Client: The target is a helix-turn-helix transcriptional regulator from Bacillota. Where does the antibody Fv sit on it?

Target: MYERYAALRDERKLTNYKVAMGTGITKSTFSDWKKGRSNPKTDKLMKIANYLGVSLEELVNEEVKTG

Starting Fv: VH: QVQLVESGGGLIQPGGSLRLSCAVSGFTVSKYLMTWVRQAPGKGLEWVSVIFQYGLTTYADSVVGRFTISRDNSKNTLYLQMNSLRAEDTAVYYCASSPRPGPAGLPLEYWGQGTLVTVSS VL: DIQMTQSPSTLSASVGDRVTITCRASQSIENDLAWYQQKPGKAPKLLIYDASTLQSGVPSRFSGSGSGTEFTLTISSLQPDDFATYYCQQGFFGLKWTFGQGTKVDIK

Here is the predicted structure of the unmutated complex.
């Protein structure tokens, strides 16, 4: 899940800082996600997906669906 | 060719309601984020509301609880429902969109011509 | 919320002048800044995004620079078509957009 997010983020040349600021989600949420301590809750995942311009399914699905 | 055309502006009394429409041509209204930006006469630009590609909505503090952004894919139209209107809501309302990949909401490449809303006794 | 402050609020200039407009963010927005031009009775027109990237179809006399909290729009040689009001905009930090108050460029 984090790896899929990180690929989408990097494709758009973003940082976790920029995504955190753009979504209003705390930096600790991204740190915990990256380190595998916890996944963001569904409401946070929806904000991240909308910020990146992808569906929630595309964000959480390990299958690559980029054109 | 992309075109955004606002309509539904007019004169309304304080406390009234009005619905603005933005007819979209050249792309499906859900493909890009869609936003409303307003400009009071002789003043600067003020962001009002956004609806993201997958349905998340956000609002400026000045309008939250009173305005509702929505879209109708079958009519390819963006809406702004404005309730409990106040004199300070008097402005030209623009429909705008950002088609670029990357952070949602940047930059606003497509703009409509605007529609004037006047809230006055 | 992130506040965007432009300076100057107005300026007077002649055709051929180099014009510089600045925009300050209340906290770092990295390079998430756009510049718009607006003429009376018209919708804003995007000039620059990502602080320094020129939008397609915009004349090369326009340029943008800066990052973090300080940003500059420069018109290298002012043309008659450039008398307008210019706005900066930060890009959706904290689920909100913020415009600067605008800079009006008038003929001297």
């Amino acid at each position: 899940m984090y790896e899929r997010y990180a690929a989408l983020r990097d494709e758009r040349k973003l940082t976790n800082y920029k995504v955190a600021m753009g979504t209003g989600i705390t930096k600790s949420t991204f740190s915990d996600w990256k380190k595998g301590r916890s996944n963001p809750k569904t409401d946070k995942l929806m904000k991240i997906a909308n910020y990146l311009g992808v569906s929630l399914e595309e964000l959480v699905n390990e299958e690559v669906k980029t054109g | 060719q992309v075109q955004l055309v606002e309509s539904g502006g007019g004169l309304i009394q304080p406390g009234g309601s009005l619905r603005l429409s933005c007819a979209v041509s050249g792309f499906t209204v859900s493909k890009y984020l869609m936003t409303w930006v307003r400009q009071a006469p002789g003043k600067g630009l003020e962001w009002v509301s956004v609806i993201f590609q997958y349905g998340l909505t956000t609002y400026a503090d000045s309008v939250v609880g009173r305005f509702t952004i929505s879209r109708d894919n079958s009519k390819n139209t963006l809406y702004l429902q404005m309730n409990s209107l106040r004199a300070e809501d008097t402005a030209v309302y623009y429909c705008a969109s950002s088609p670029r990949p990357g952070p949602a909401g940047l930059p606003l490449e497509y703009w409509g011509q605007g529609t004037l809303v006047t809230v006055s006794s | 919320d992130i506040q965007m402050t432009q300076s100057p609020s107005t300026l007077s200039a002649s055709v051929g002048d180099r014009v510089t407009i600045t925009c300050r963010a209340s906290q770092s927005i990295e390079n998430d800044l756009a510049w718009y031009q607006q003429k009376p009775g018209k919708a804003p027109k995007l000039l620059i995004y990502d602080a320094s990237t020129l939008q397609s179809g915009v004349p090369s006399r326009f340029s943008g620079s800066g990052s973090g909290t300080e940003f500059t729009l420069t018109i290298s040689s002012l043309q008659p078509d450039d008398f307008a009001t210019y706005y900066c905009q930060q890009g959706f930090f904290g689920l909100k957009w913020t415009f600067g108050q605008g800079t009006k460029v008038d003929i001297k």

Consultant: Across neighbouring helices and their adjoining loops, around target Tyr17, Lys18, Met21, Lys47, Asn50 and Tyr51. Numbering is sequential along each chain, not an antibody scheme. All structures and outcomes here are computed, and none is measured.

Client: What about heavy-chain tyrosine 54 to methionine, light-chain glycine 94 to lysine and light-chain tryptophan 97 to tyrosine?

Consultant: Tyr54 lies against target Gly53, Val54 and Ser55, Gly94 bonds backbone to backbone with target Met21, and Trp97 has no lasting contact. The design is predicted to be beneficial and becomes the running best. Met54 loses target Gly53, while Lys94 adds a backbone bond to target Gly22 and touches Gly24, plausibly securing that edge.

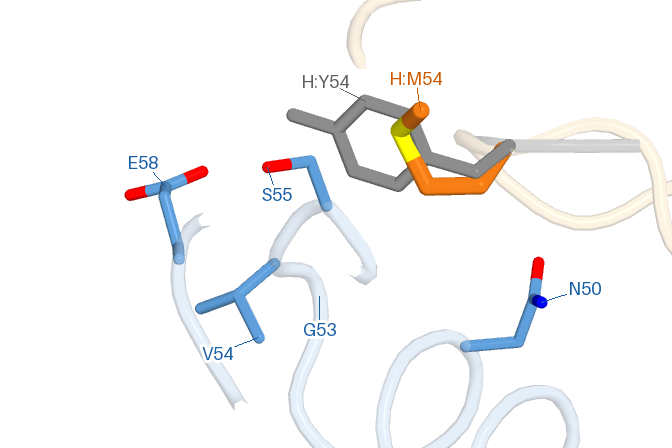
Heavy-chain tyrosine 54 to methionine near target Val54 and Ser55, with old side chain gray, new orange and target blue. Here and below, any dashes link polar atoms that lie close in one sampled model; the text follows the consensus of the predictions, so the two can differ.

Client: Heavy-chain glutamine 53 to glutamate and proline 99 to lysine?

Consultant: Gln53 grazes target Asn50 and Gly53; Pro99 makes no stable contact. This pair is predicted to be beneficial and is kept. Their contacts hardly change, but heavy-chain Arg100 now hydrogen-bonds to the target's Asn50 and Tyr51 backbone, and heavy-chain Pro103 leaves target Leu14. The loop may settle differently.

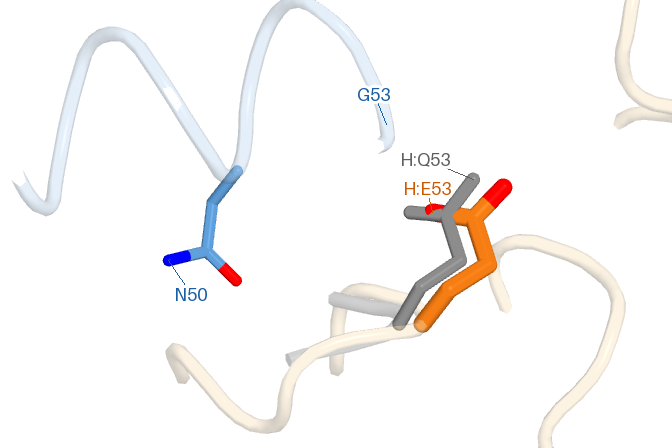
Heavy-chain glutamine 53 to glutamate beside target Asn50 and Gly53.

Client: Light-chain glutamate 30 to tyrosine and phenylalanine 93 to leucine?

Consultant: Glu30 touches target Tyr17 and salt-bridges Lys18; Phe93 rests on target Met21. The change is predicted to be strongly deleterious. No reliable pose emerges, perhaps because a charge pair and an aromatic contact go together.

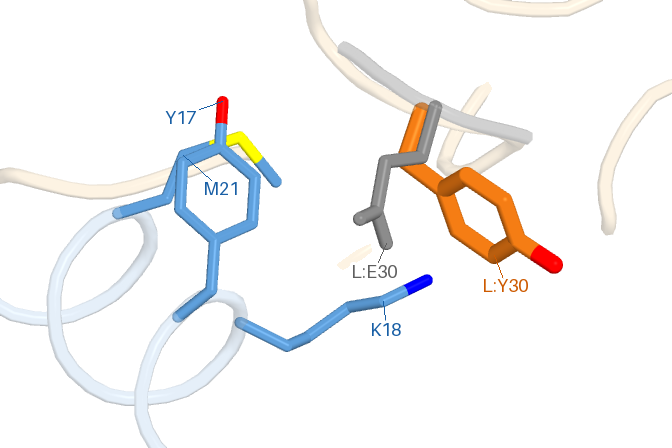
Light-chain glutamate 30 to tyrosine, overlaid on the earlier pose near target Tyr17 and Lys18.

Client: Heavy-chain phenylalanine 52 to aspartate and methionine 54 to tyrosine, with light-chain lysine 94 to glycine?

Consultant: Phe52 leans on target Asn50, Met54 covers target Val54 and Ser55, and Lys94 holds the target's Met21 and Gly22 backbone. The predicted effect is severely deleterious, leaving placement uncertain. Two replacements restore starting residues, so the newly charged position 52 is a suspect.

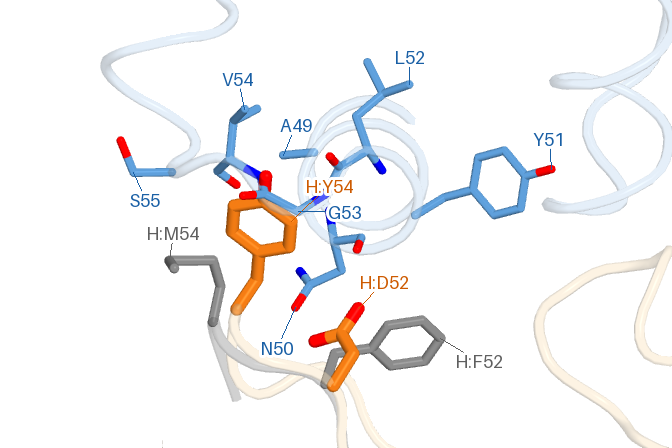
Heavy-chain methionine 54 to tyrosine and phenylalanine 52 to aspartate, overlaid on the earlier pose near target Asn50 and Val54.

Client: Heavy-chain arginine 100 to serine and light-chain glutamate 30 to isoleucine?

Consultant: Arg100 bonds to the target backbone from Asn50 to Leu52, and Glu30 pairs with target Lys18. This is predicted to be deleterious. Ser100 loses contact, while Ile30 touches target Tyr17, Lys18 and Met21. That added packing apparently cannot repay the lost polar bonds.

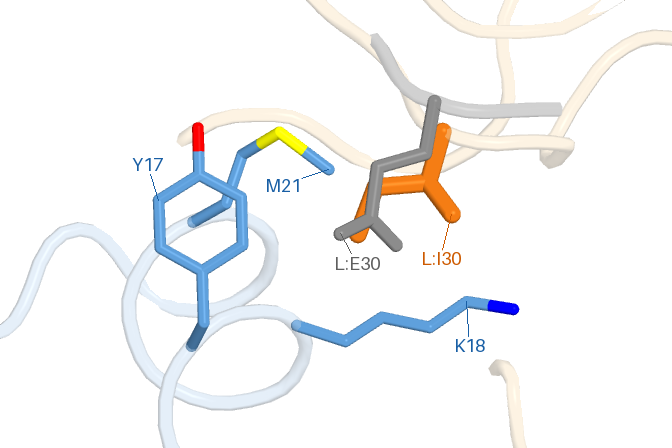
Light-chain glutamate 30 to isoleucine beside target Tyr17, Lys18 and Met21.

Client: Heavy-chain leucine 56 to threonine and alanine 104 to tryptophan, with light-chain phenylalanine 93 to histidine?

Consultant: Leu56 nestles against target Lys47 and Asn50, Ala104 skims target Leu14, Lys18 and Tyr51, and Phe93 meets target Met21. The set is predicted to be highly deleterious. Without a trustworthy pose, crowding by tryptophan and weakened hydrophobic contacts are only guesses.

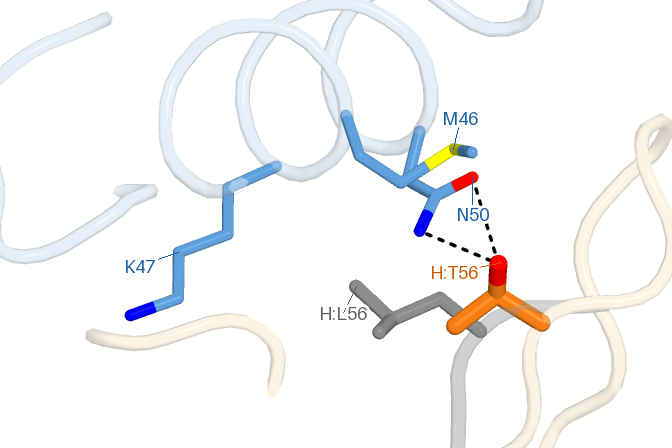
Heavy-chain leucine 56 to threonine near target Lys47 and Asn50.

Client: Heavy-chain leucine 56 to proline and light-chain isoleucine 29 to histidine?

Consultant: Leu56 also hydrogen-bonds to target Asn50 through its backbone; Ile29 only brushes target Met21. The pair is predicted to be very deleterious, with no dependable docking. Proline lacks a backbone amide hydrogen, which could matter here.

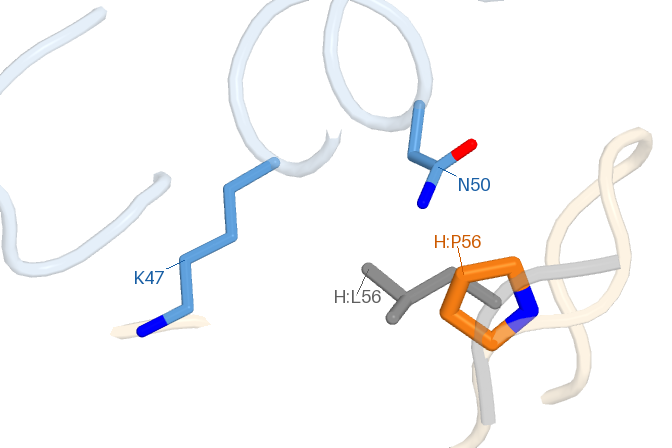
Heavy-chain leucine 56 to proline near target Lys47 and Asn50.

Client: Heavy-chain phenylalanine 52 to leucine and glycine 55 to tyrosine?

Consultant: Phe52 presses on target Asn50, which Gly55 just reaches. Together they are predicted to be strongly deleterious. The complex becomes uncertain; the loop may need the flat ring, glycine's flexibility, or both.

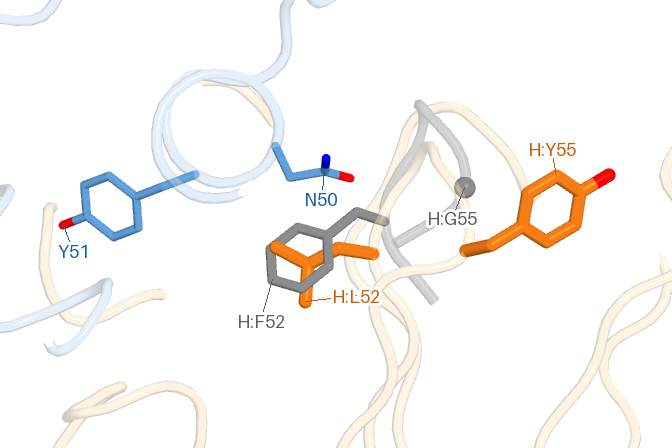
Heavy-chain phenylalanine 52 to leucine and glycine 55 to tyrosine near target Asn50 and Tyr51.

Client: Heavy-chain leucine 56 to histidine, with light-chain isoleucine 29 to phenylalanine and leucine 95 to tyrosine?

Consultant: Leu56 and Leu95 both contact target Lys47, Leu95 also meets target Gly22 and Thr23, and Ile29 grazes target Met21. A sharply deleterious result is predicted, without a credible pose. Rings may fit poorly where the leucines sit.

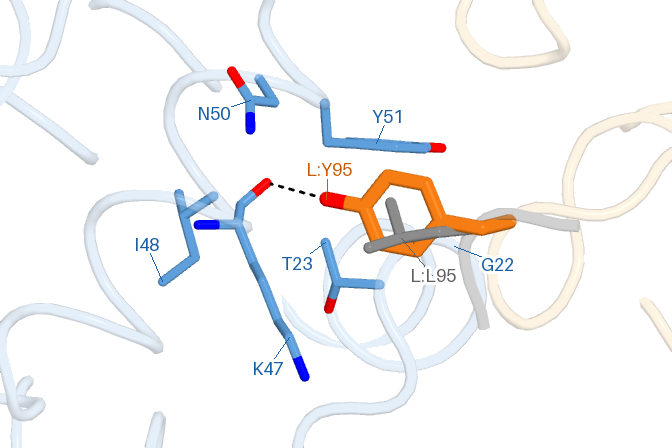
Light-chain leucine 95 to tyrosine near target Gly22, Thr23 and Lys47.

Client: Heavy-chain leucine 33 to isoleucine and glutamate 109 to aspartate, with light-chain phenylalanine 92 to leucine?

Consultant: Only Phe92 has a persistent contact, with target Tyr51. The combination is predicted to be beneficial, making it the running best. Leu92 keeps that contact, heavy-chain Gly55 gains a backbone bond to target Asn50, and heavy-chain Arg100 reaches target Gly53. Seating may improve, though no replacement earns sole credit.

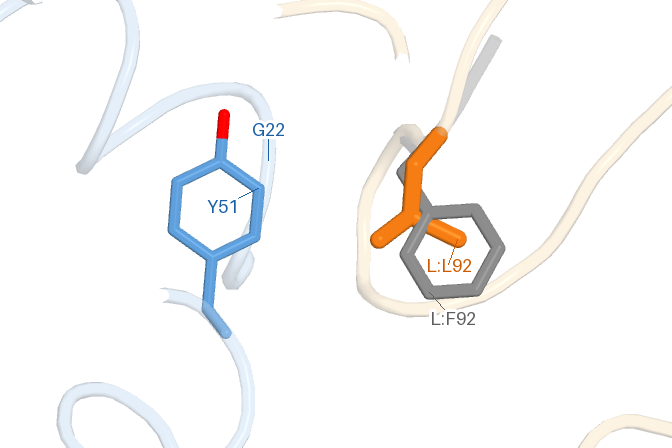
Light-chain phenylalanine 92 to leucine beside target Gly22 and Tyr51.

Client: Heavy-chain leucine 56 to valine alone?

Consultant: Leu56 still spans target Lys47 and Asn50. Even this small replacement is predicted to be severely deleterious, and no convincing pose remains. Valine is shorter and branches nearer the backbone, suggesting that leucine's shape matters beyond its hydrophobicity.

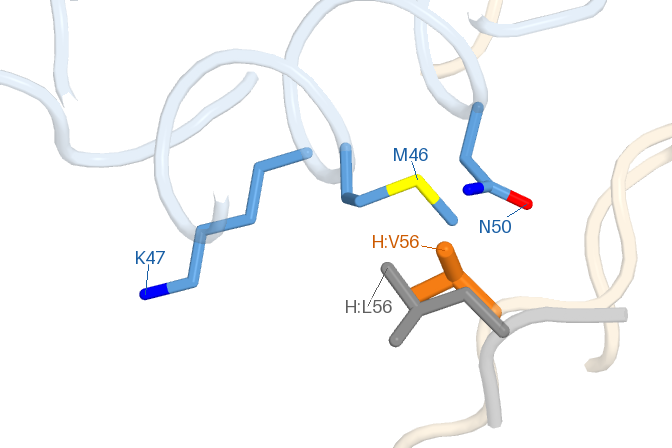
Heavy-chain leucine 56 to valine, overlaid on the earlier pose near target Lys47 and Asn50.

Client: Heavy-chain arginine 100 to glycine and leucine 106 to valine, with light-chain leucine 95 to lysine?

Consultant: Arg100 bonds to the target's Asn50 and Tyr51 backbone, Leu106 brushes target Tyr51, and Leu95 contacts target Thr23, Lys47 and Tyr51. The design is predicted to be highly deleterious and cannot be placed reliably. Losing arginine's bonds could hurt, as could positive charge beside target Lys47.

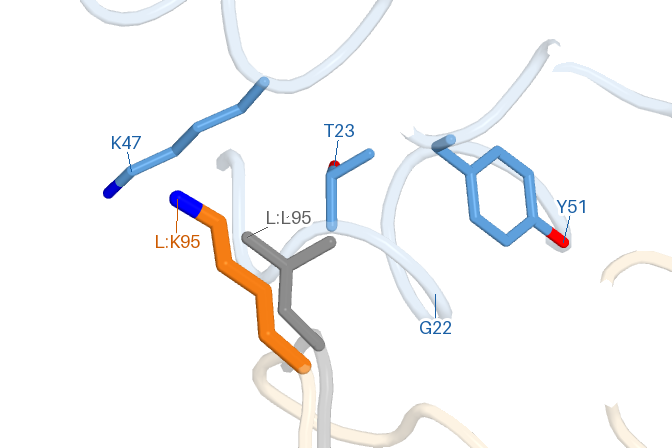
Light-chain leucine 95 to lysine, overlaid on the earlier pose near target Thr23, Lys47 and Tyr51.

Client: Heavy-chain phenylalanine 52 to tryptophan, with light-chain serine 28 to glutamine and asparagine 31 to threonine?

Consultant: Phe52 contacts target Asn50, Ser28 skims target Tyr17 and Met21, and Asn31 hydrogen-bonds to target Lys18. The prediction is strongly deleterious. Trp52 and Gln28 keep similar contacts, but Thr31 loses its bond and light-chain Glu30 leaves target Tyr17, possibly loosening that side.

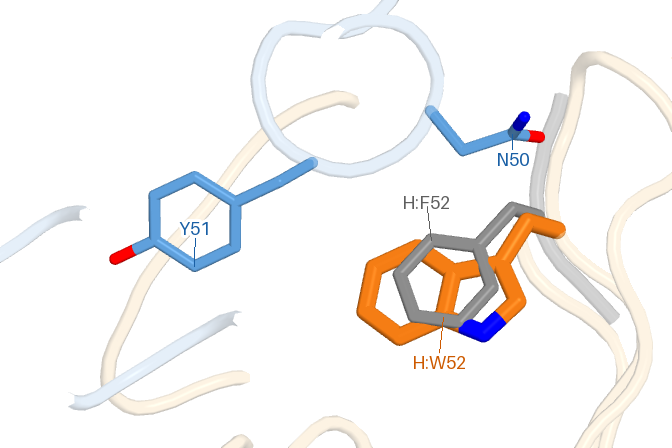
Heavy-chain phenylalanine 52 to tryptophan beside target Asn50 and Tyr51.

Client: Heavy-chain leucine 56 to asparagine and arginine 100 to asparagine, with light-chain phenylalanine 93 to leucine?

Consultant: Leu56 and Arg100 both engage target Asn50, while Phe93 covers target Met21. These are predicted to be very deleterious, leaving the docking unresolved. Asparagine probably supplies neither leucine's nonpolar surface nor arginine's reach.

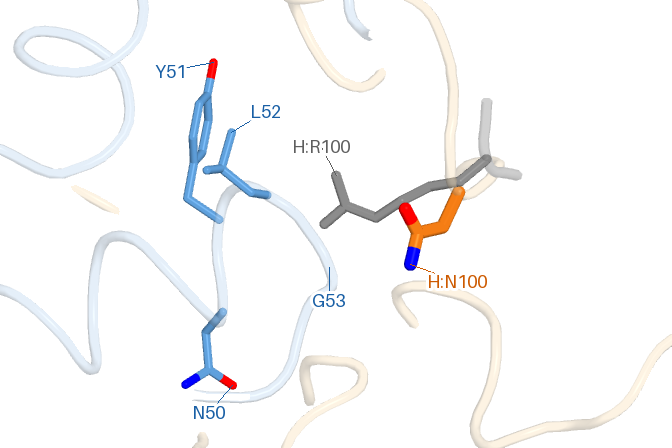
Heavy-chain arginine 100 to asparagine, overlaid on the earlier pose near target Asn50 and Tyr51.

Client: Light-chain leucine 92 to isoleucine?

Consultant: Leu92 sits against target Tyr51. By itself, this replacement is predicted to be beneficial, and it is carried forward. Ile92 keeps the contact and heavy-chain Leu106 joins it, although heavy-chain Arg100 leaves target Gly53. The altered branching may let both loops close around the tyrosine.

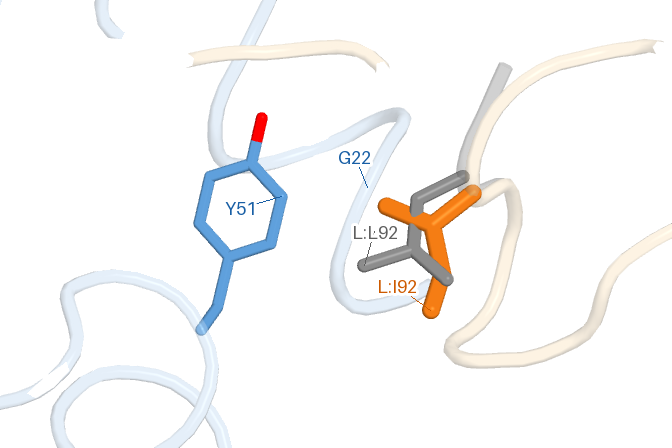
Light-chain leucine 92 to isoleucine beside target Gly22 and Tyr51.

Client: Heavy-chain glycine 55 to alanine and leucine 56 to phenylalanine, with light-chain phenylalanine 93 to isoleucine?

Consultant: Gly55 and Leu56 make backbone bonds to target Asn50; Phe93 lies on target Met21. The outcome is predicted to be sharply deleterious. Phe56 and Ile93 retain their neighbours, but both bonds vanish and heavy-chain Leu106 leaves target Tyr51. Extra bulk may displace the loop.

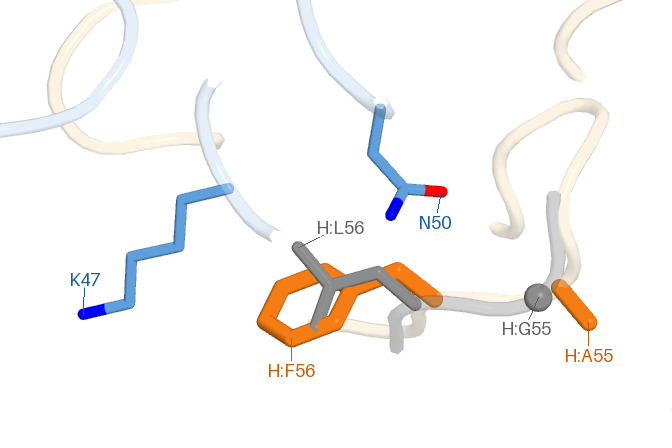
Heavy-chain leucine 56 to phenylalanine and glycine 55 to alanine near target Lys47 and Asn50.

Client: Light-chain asparagine 31 to histidine, aspartate 32 to asparagine and leucine 95 to tyrosine?

Consultant: Asn31 and Asp32 hold target Lys18 by hydrogen bond and salt bridge; Leu95 meets target Gly22, Thr23 and Lys47. This is predicted to be severely deleterious. The antibody docks differently, with Asn32 bonding to target Gly22 and Tyr95 near target Asn50 and Val54. Releasing the lysine may permit the shift.

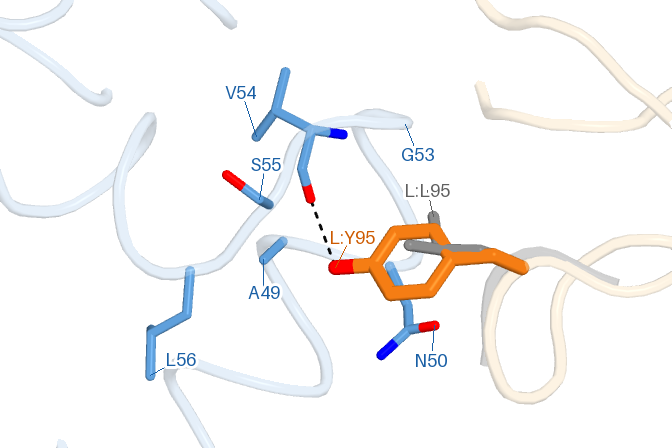
Light-chain leucine 95 to tyrosine, with the old binder overlaid on the new pose near target Asn50 and Val54.

Client: Which design is best overall?

Consultant: The one completed by light-chain Ile92, predicted to be far better than the start, with a confidently modelled interface. It also carries heavy-chain Ile33, Glu53, Met54, Lys99 and Asp109, and light-chain Lys94 and Tyr97.

Final Fv: VH: QVQLVESGGGLIQPGGSLRLSCAVSGFTVSKYIMTWVRQAPGKGLEWVSVIFEMGLTTYADSVVGRFTISRDNSKNTLYLQMNSLRAEDTAVYYCASSKRPGPAGLPLDYWGQGTLVTVSS VL: DIQMTQSPSTLSASVGDRVTITCRASQSIENDLAWYQQKPGKAPKLLIYDASTLQSGVPSRFSGSGSGTEFTLTISSLQPDDFATYYCQQGIFKLKYTFGQGTKVDIK

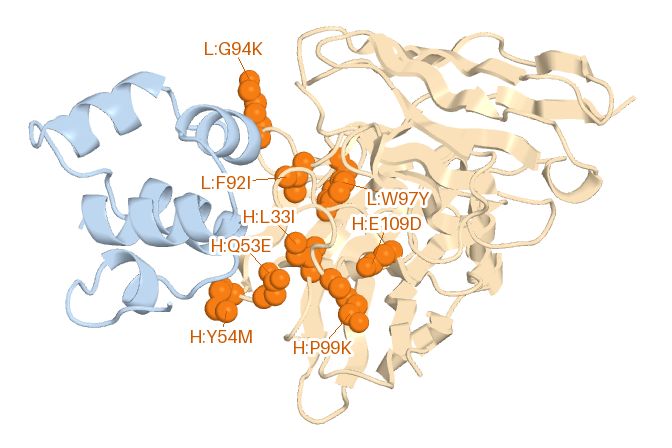
The final complex, target pale blue and binder pale orange, with changed side chains as orange spheres.

Client: What does this target want from a binder?

Consultant: Around target Lys47 and Asn50, the predictions favor heavy-chain Phe52, flexible Gly55 and especially Leu56, with the long Arg100 bonding to nearby target backbone. Target Tyr51 suits branched hydrophobic residues, light-chain Ile92 and heavy-chain Leu106. Target Lys18 suits acidic and polar partners, light-chain Glu30, Asn31 and Asp32. Along target Met21 to Gly24, they favor light-chain aromatic Phe93, with backbone bonds from Lys94 and Leu95.

They disfavor replacing heavy-chain Leu56, shortening heavy-chain Arg100, removing target Lys18's partners, and adding bulk at heavy-chain 55 or light-chain 95. Of these warnings, only valine at heavy-chain 56 is isolated; the rest come from combined replacements.